# Mutating a minibinder against a DUF2007 domain-containing protein

The target was a DUF2007 domain-containing protein from Gammaproteobacteria.

Target sequence: MLELYQAADRVEAQMLKDHLQQKGIETVIVGDHLSGAVGELPANIFPTLWVLEDRDLALAKRLTEAFFDRPPVSGEAWQCRVCGESIDAGFDICWNCGSPNPKENE

Starting binder sequence: SPPYLIVPVKGKGGKINELKINLNLTPMEALRGVYSFYRMYEKTGDEEALKAALFLMKRNFSEKTIKEARKEMEKKFDVKIVEELFSQ

Structure prediction before any mutation:
């Protein structure tokens, strides 16, 4: 087994694992301890993907880069100019005040 | 032309805002959308935000990824609310 990617959380790790499995690459997630929530503090608190077959590492790295480097489809995060709320990509209006995304002209 | 989800949420002063969410998403956009609805719920208490998050999960995540997301929700939010959400 060879280390591939350190994920921000278990959900991100599982998404990448599913993506790689669809491409024929088997992985395992190691070191996902939620000990901060339950009082244990292991040295490795981030879940890490490992490729099972060492020969898959090069392709797995390229697929991982492509998975995270895709251009956004729904646009970019923005800040509401009226109420100051931070609005993530995918929302056309501010959820708090209803003001439109300032990047929408006319 | 892209499919949209309409989410009615309570905004400032109790006004109902209709959010229009593009459903043609990359996996990472879908995950960011889920996290945005978590933050919306944390700020507003509006359970429609969590229903929208679950809809995005069911559309874009595998069953294994949904199980991991539920575990994370149970740590962040009231377990009874999460149980009701997933019992629908």
């Amino acid at each position: 087994m060879l280390e591939l990617y350190q994920a921000a959380d278990r959900v991100e790790a599982q998404m990448l694992k599913d993506h790689l499995q669809q491409k024929g690459i088997e992985t395992v997630i190691v070191g996902d301890h939620l000990s901060g929530a339950v009082g244990e503090l292991p040295a490795n608190i981030f879940p890490t993907l490992w490729v099972l077959e060492d020969r898959d590492l090069a392709l797995a790295k390229r697929l991982t880069e492509a998975f995270f480097d895709r251009p956004p489809v729904s646009g970019e995060a923005w800040q509401c100019r009226v109420c100051g709320e931070s609005i993530d990509a995918g929302f056309d209006i501010c959820w708090n005040c209803g003001s439109p995304n300032p990047k929408e002209n006319e | 032309s892209p499919p949209y989800l309409i989410v009615p949420v309570k905004g400032k002063g109790g006004k109902i805002n209709e959010l229009k969410i593009n459903l043609n998403l990359t996996p990472m956009e879908a995950l960011r959308g889920v996290y945005s609805f978590y933050r919306m719920y944390e700020k507003t208490g509006d359970e429609e935000a969590l229903k929208a998050a679950l809809f995005l999960m069911k559309r874009n995540f595998s069953e294994k990824t949904i199980k991991e997301a539920r575990k994370e929700m149970e740590k962040k939010f009231d377990v009874k609310i999460v149980e009701e959400l997933f019992s629908q």

All structures and binding effects described here were predicted by computer, not measured in a laboratory.

Step 1. Phe61→Ala + Ala69→Val ranked far below the starting binder. No reliable complex emerged, so the new contacts were unknown. Binder Phe61 had rested against target Met15; removing its ring may have left a hydrophobic cavity, or the branched valine may have strained the binder's third helix.

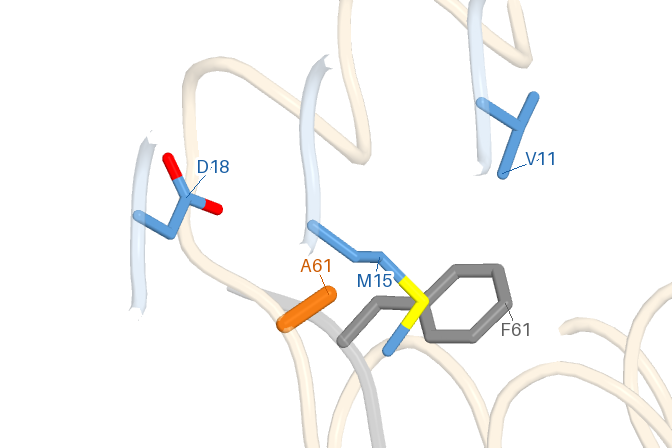
Phe61→Ala, with the old side chain gray, the new one orange, and target Val11, Met15 and Asp18 blue. Throughout, dashed lines are the polar contacts of just the one model drawn; the discussion ignores those that don't recur across predictions.

Step 2. Ile21→Met + Glu29→Asp was predicted to be tolerated, leaving the start as the running best. Methionine preserved packing against target Phe91. The shorter aspartate gave up hydrogen bonds to target Val73 and Ser74, which were either dispensable or offset by new packing elsewhere.

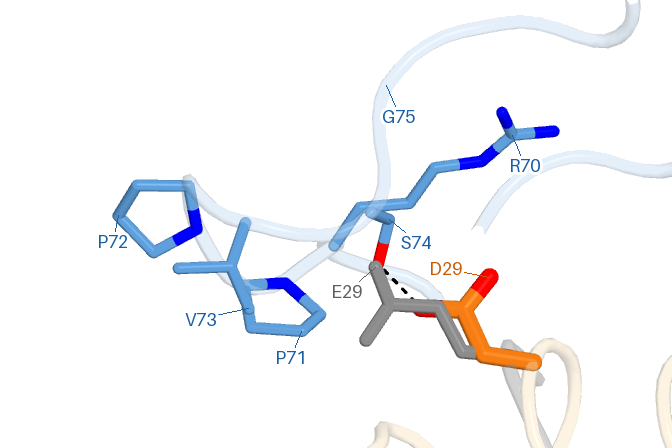
Glu29→Asp beside the target stretch from Arg70 to Gly75.

Step 3. Asn17→Trp + Glu29→Trp underperformed severely in silico. The original side chains had hydrogen-bonded to the target backbone, Asn17 at Trp95 and Glu29 at Val73 and Ser74. Bulky rings may not have fitted against these loops, but the binder's placement was too uncertain to tell.

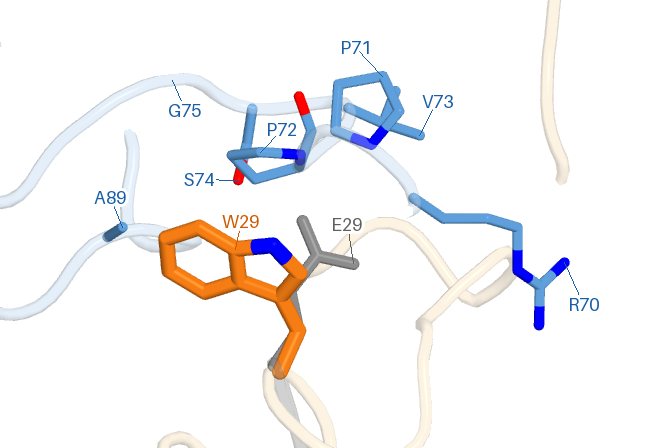
Glu29→Trp with target Arg70 through Gly75 and Ala89.

Step 4. Asn17→Arg + Lys64→Glu scored below the running best. Arginine lost the hydrogen bond to the backbone of target Trp95, and binder Lys12 lost its backbone pairing with target Asn96. Since Glu64 still lay against target Gln14, loosening around the binder's strands seemed the likelier cause.

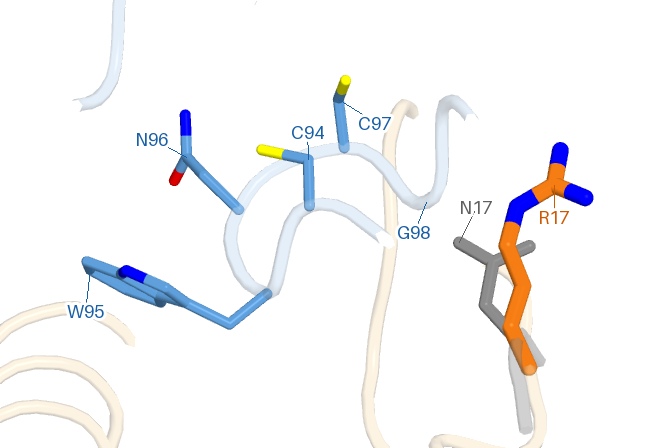
Asn17→Arg next to target Cys94 through Gly98.

Step 5. Phe61→Tyr + Ser62→Ala was predicted to be highly damaging, and the binder could not be placed with confidence. Alanine removed the hydroxyl that had bonded to target Asp18, while tyrosine added one to the ring beside target Met15. Either a lost hydrogen bond or a buried polar group could have been costly.

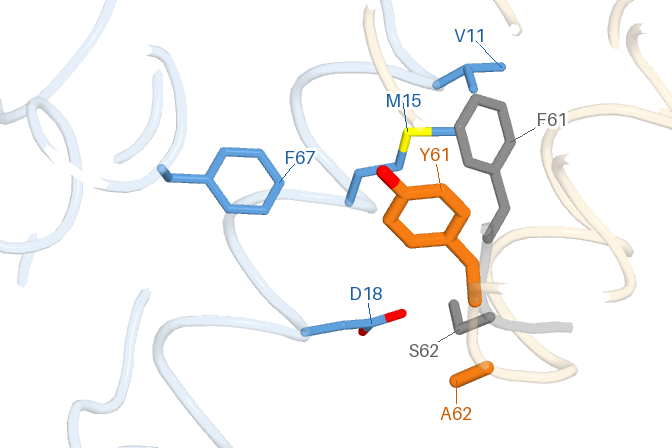
Phe61→Tyr + Ser62→Ala with target Val11, Met15, Asp18 and Phe67.

Step 6. Tyr4→Phe + Glu68→His ranked much lower and yielded no dependable bound structure. Binder Tyr4 had made no lasting target contact, whereas Glu68 had formed a salt bridge with target Arg10. Losing that charge pair was a plausible cause, though the mutations were not separated.

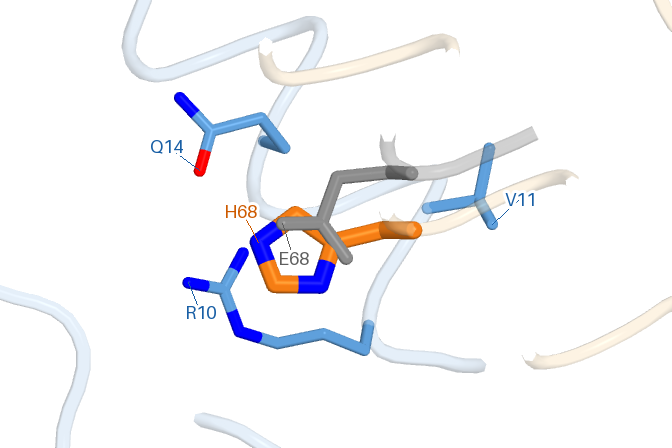
Glu68→His near target Arg10, Val11 and Gln14.

Step 7. Tyr35→Arg + Thr44→Ser outperformed the start in silico and became the running best. Arginine replaced a hydrogen bond to target Asp9 with a salt bridge, a natural match for an exposed carboxylate. This may have outweighed serine's reduced contact with target Trp95 and the loss of binder Glu29's bonds to the target backbone.

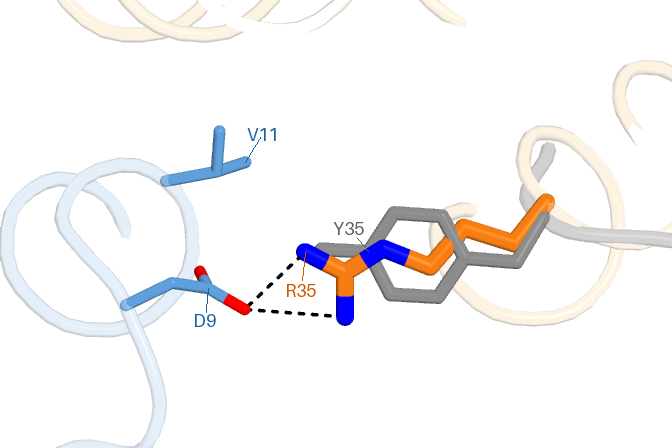
Tyr35→Arg beside target Asp9 and Val11.

Step 8. Phe37→Tyr + Ser44→Tyr was predicted to diminish binding and was dropped. Tyr44 gained packing against target Trp95, but Tyr37 only grazed target Phe91, where phenylalanine had sat closely. That aromatic pairing may have mattered more than the added contact.

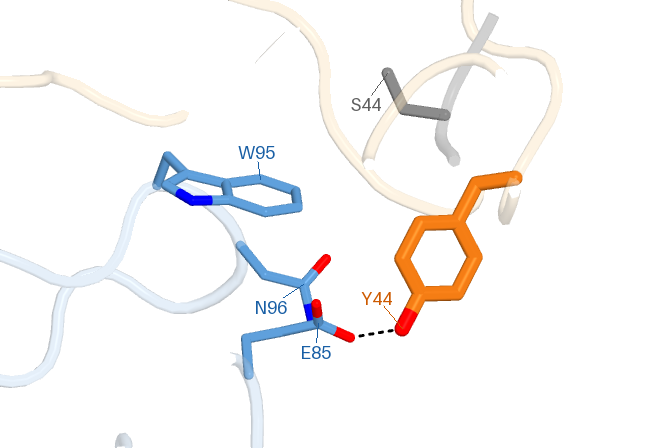
Ser44→Tyr with target Glu85, Trp95 and Asn96.

Step 9. With Met28→Val + Thr65→Ile, the design ranked lower. Valine still reached target Phe67 and Phe68, but isoleucine could not replace threonine's hydrogen bond to target Asp18, and binder Ser62 lost its bond there too. A new salt bridge from binder Lys64 to that aspartate apparently did not compensate.

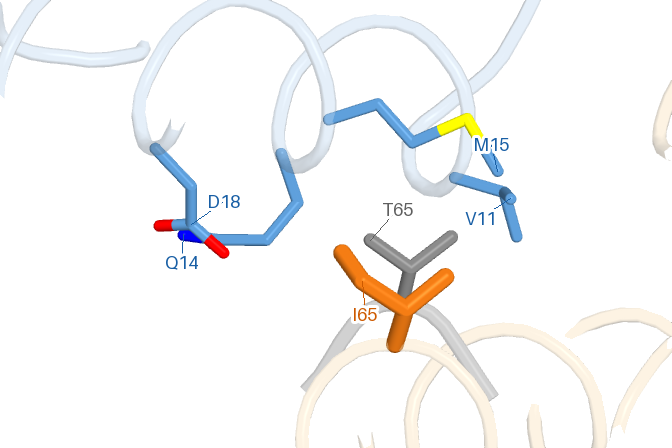
Thr65→Ile among target Val11, Gln14, Met15 and Asp18.

Step 10. Glu29→Asp + Arg32→Met scored about level with the running best and was not kept. Both original side chains had only brushed the target in this design, so there was probably little to lose. Aspartate settled against target Val73, and methionine lightly touched target Ala89.

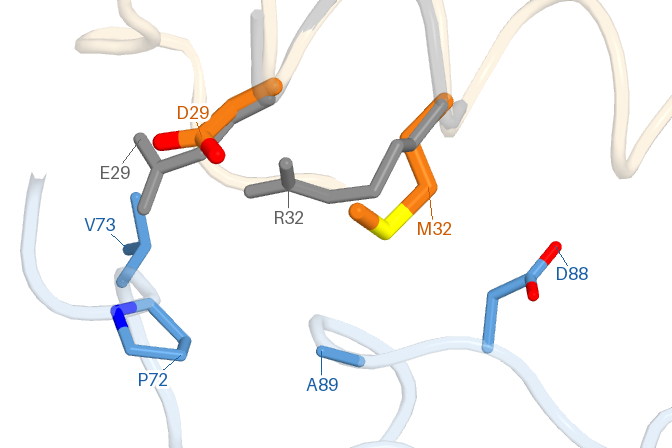
Glu29→Asp + Arg32→Met with target Pro72, Val73, Asp88 and Ala89.

Step 11. Gly33→Ile + Lys64→Asp was predicted to boost binding, and both mutations joined the running best. Isoleucine added light contact with target Ala89, Gly90 and Phe91, and replacing flexible glycine may have steadied the binder's first helix. Nearby, binder Met28 gained packing against target Glu12, and binder Glu29 regained its bond to the backbone of target Val73. Asp64 kept contact with target Gln14 but sat near the like-charged target Asp18, so its contacts did not explain the gain.

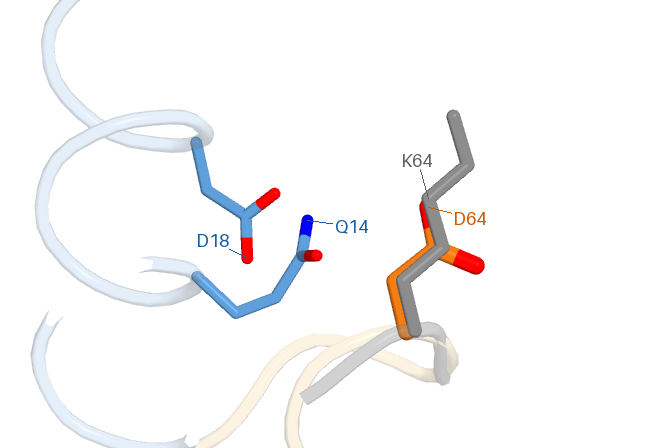
Lys64→Asp beside target Gln14 and Asp18.

Step 12. Ala69→Leu + Leu85→Val left the ranking essentially unchanged and was set aside. Leu69 packed more fully against target Val11, but binder Met28 lost contact with target Glu12 and Met15, perhaps cancelling the benefit. Binder position 85 stayed out of the interface.

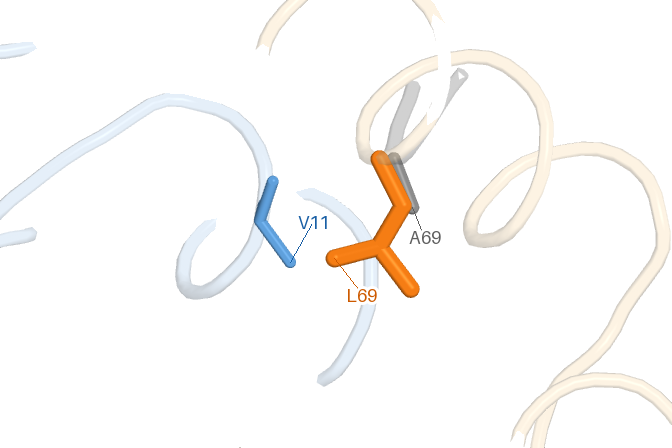
Ala69→Leu next to target Val11.

Step 13. Pro8→Glu + Lys67→Glu was predicted to be tolerated but was not carried forward. Neither position held the target before or after. Binder Ser36 and Arg39 lost their polar links to target Asp88 while binder Arg32 gained one, suggesting that this aspartate could trade partners.

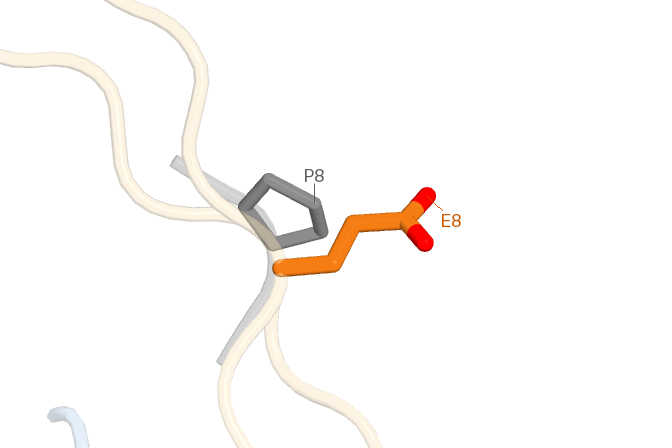
Pro8→Glu, with no target residue near enough to be drawn.

Step 14. Ala52→Gly + Ala69→Leu ranked alongside the running best without replacing it. Binder position 52 had no steady target contact in either form. Leucine again met target Val11, and again binder Met28 lost packing, so the larger side chain seemed merely to redistribute contact.

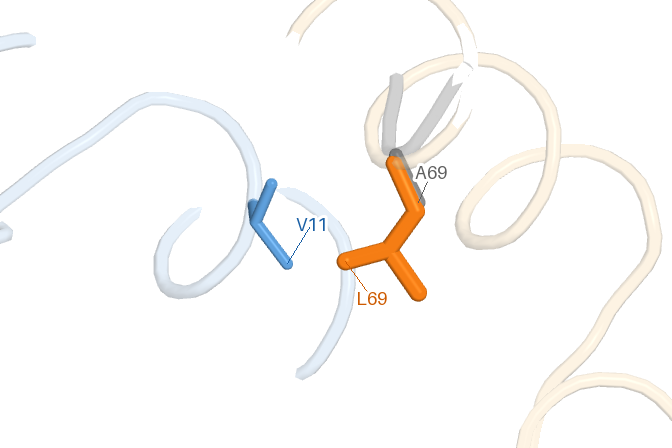
Ala69→Leu with target Val11.

Step 15. Leu25→Val + Arg35→Leu scored far below the running best. Binder position 25 lost only a glancing contact with target Ser74, whereas position 35 lost its salt bridge to target Asp9 and made nothing in its place. Together with step 7, this suggested that Asp9 needed a polar, preferably positive, partner.

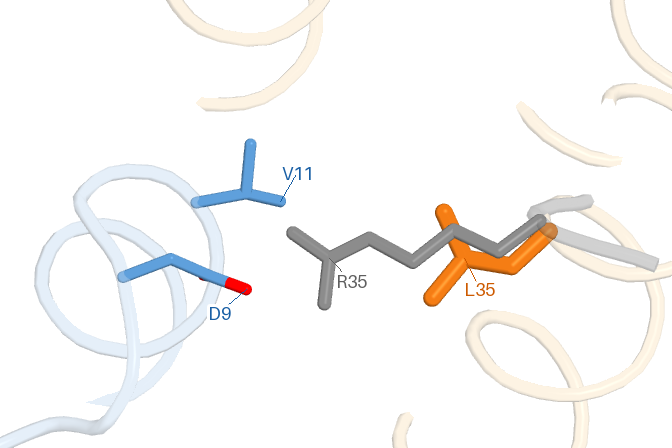
Arg35→Leu near target Asp9 and Val11.

Step 16. Met28→Gln + Arg35→Lys underperformed in silico. Lysine retained the salt bridge to target Asp9. Glutamine added a hydrogen bond to the backbone of target Phe67 but lost methionine's packing against target Glu12 and Met15. Reduced hydrophobic contact was a plausible cause, although lysine may also have been an imperfect substitute for arginine.

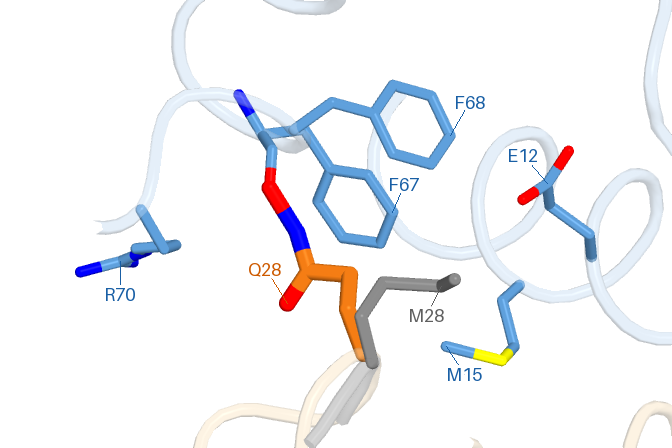
Met28→Gln with target Glu12, Met15, Phe67, Phe68 and Arg70.

The overall best design came from step 11. It carried Gly33→Ile + Tyr35→Arg + Thr44→Ser + Lys64→Asp, ranked far above the start and had a confidently predicted interface.

Final binder sequence: SPPYLIVPVKGKGGKINELKINLNLTPMEALRIVRSFYRMYEKSGDEEALKAALFLMKRNFSEDTIKEARKEMEKKFDVKIVEELFSQ

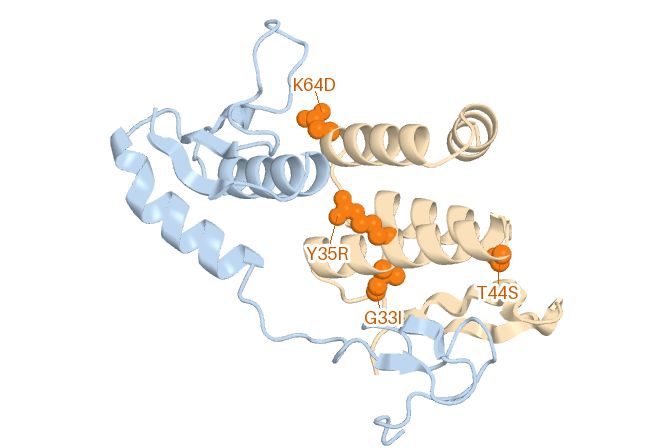
The final complex, with the target pale blue, the binder pale orange and side chains that differ from the start as orange spheres.

For this target, the predictions favored hydrophobic packing bordered by matched polar groups, though paired mutations made each residue's role an inference. Binder Val9, Leu19, Ile21, Phe37 and Met40 covered the patch around target Phe91 and Trp95, with Ile33 at its edge. Binder Met28, Leu31 and Phe61 gathered around target Met15, and Met28 also reached target Phe67 and Phe68.

Around these patches, the models preferred arginine at binder position 35 for target Asp9, glutamate at 68 for target Arg10, small hydroxyl side chains at 62 and 65 for target Asp18, and asparagine at 17 for the backbone of target Trp95. They argued against removing those polar partners, putting bulky residues at binder position 17, or making 28, 37 or 61 smaller or more polar. Extra bulk at binder positions 44 and 69 brought no predicted advantage in the pairs tried.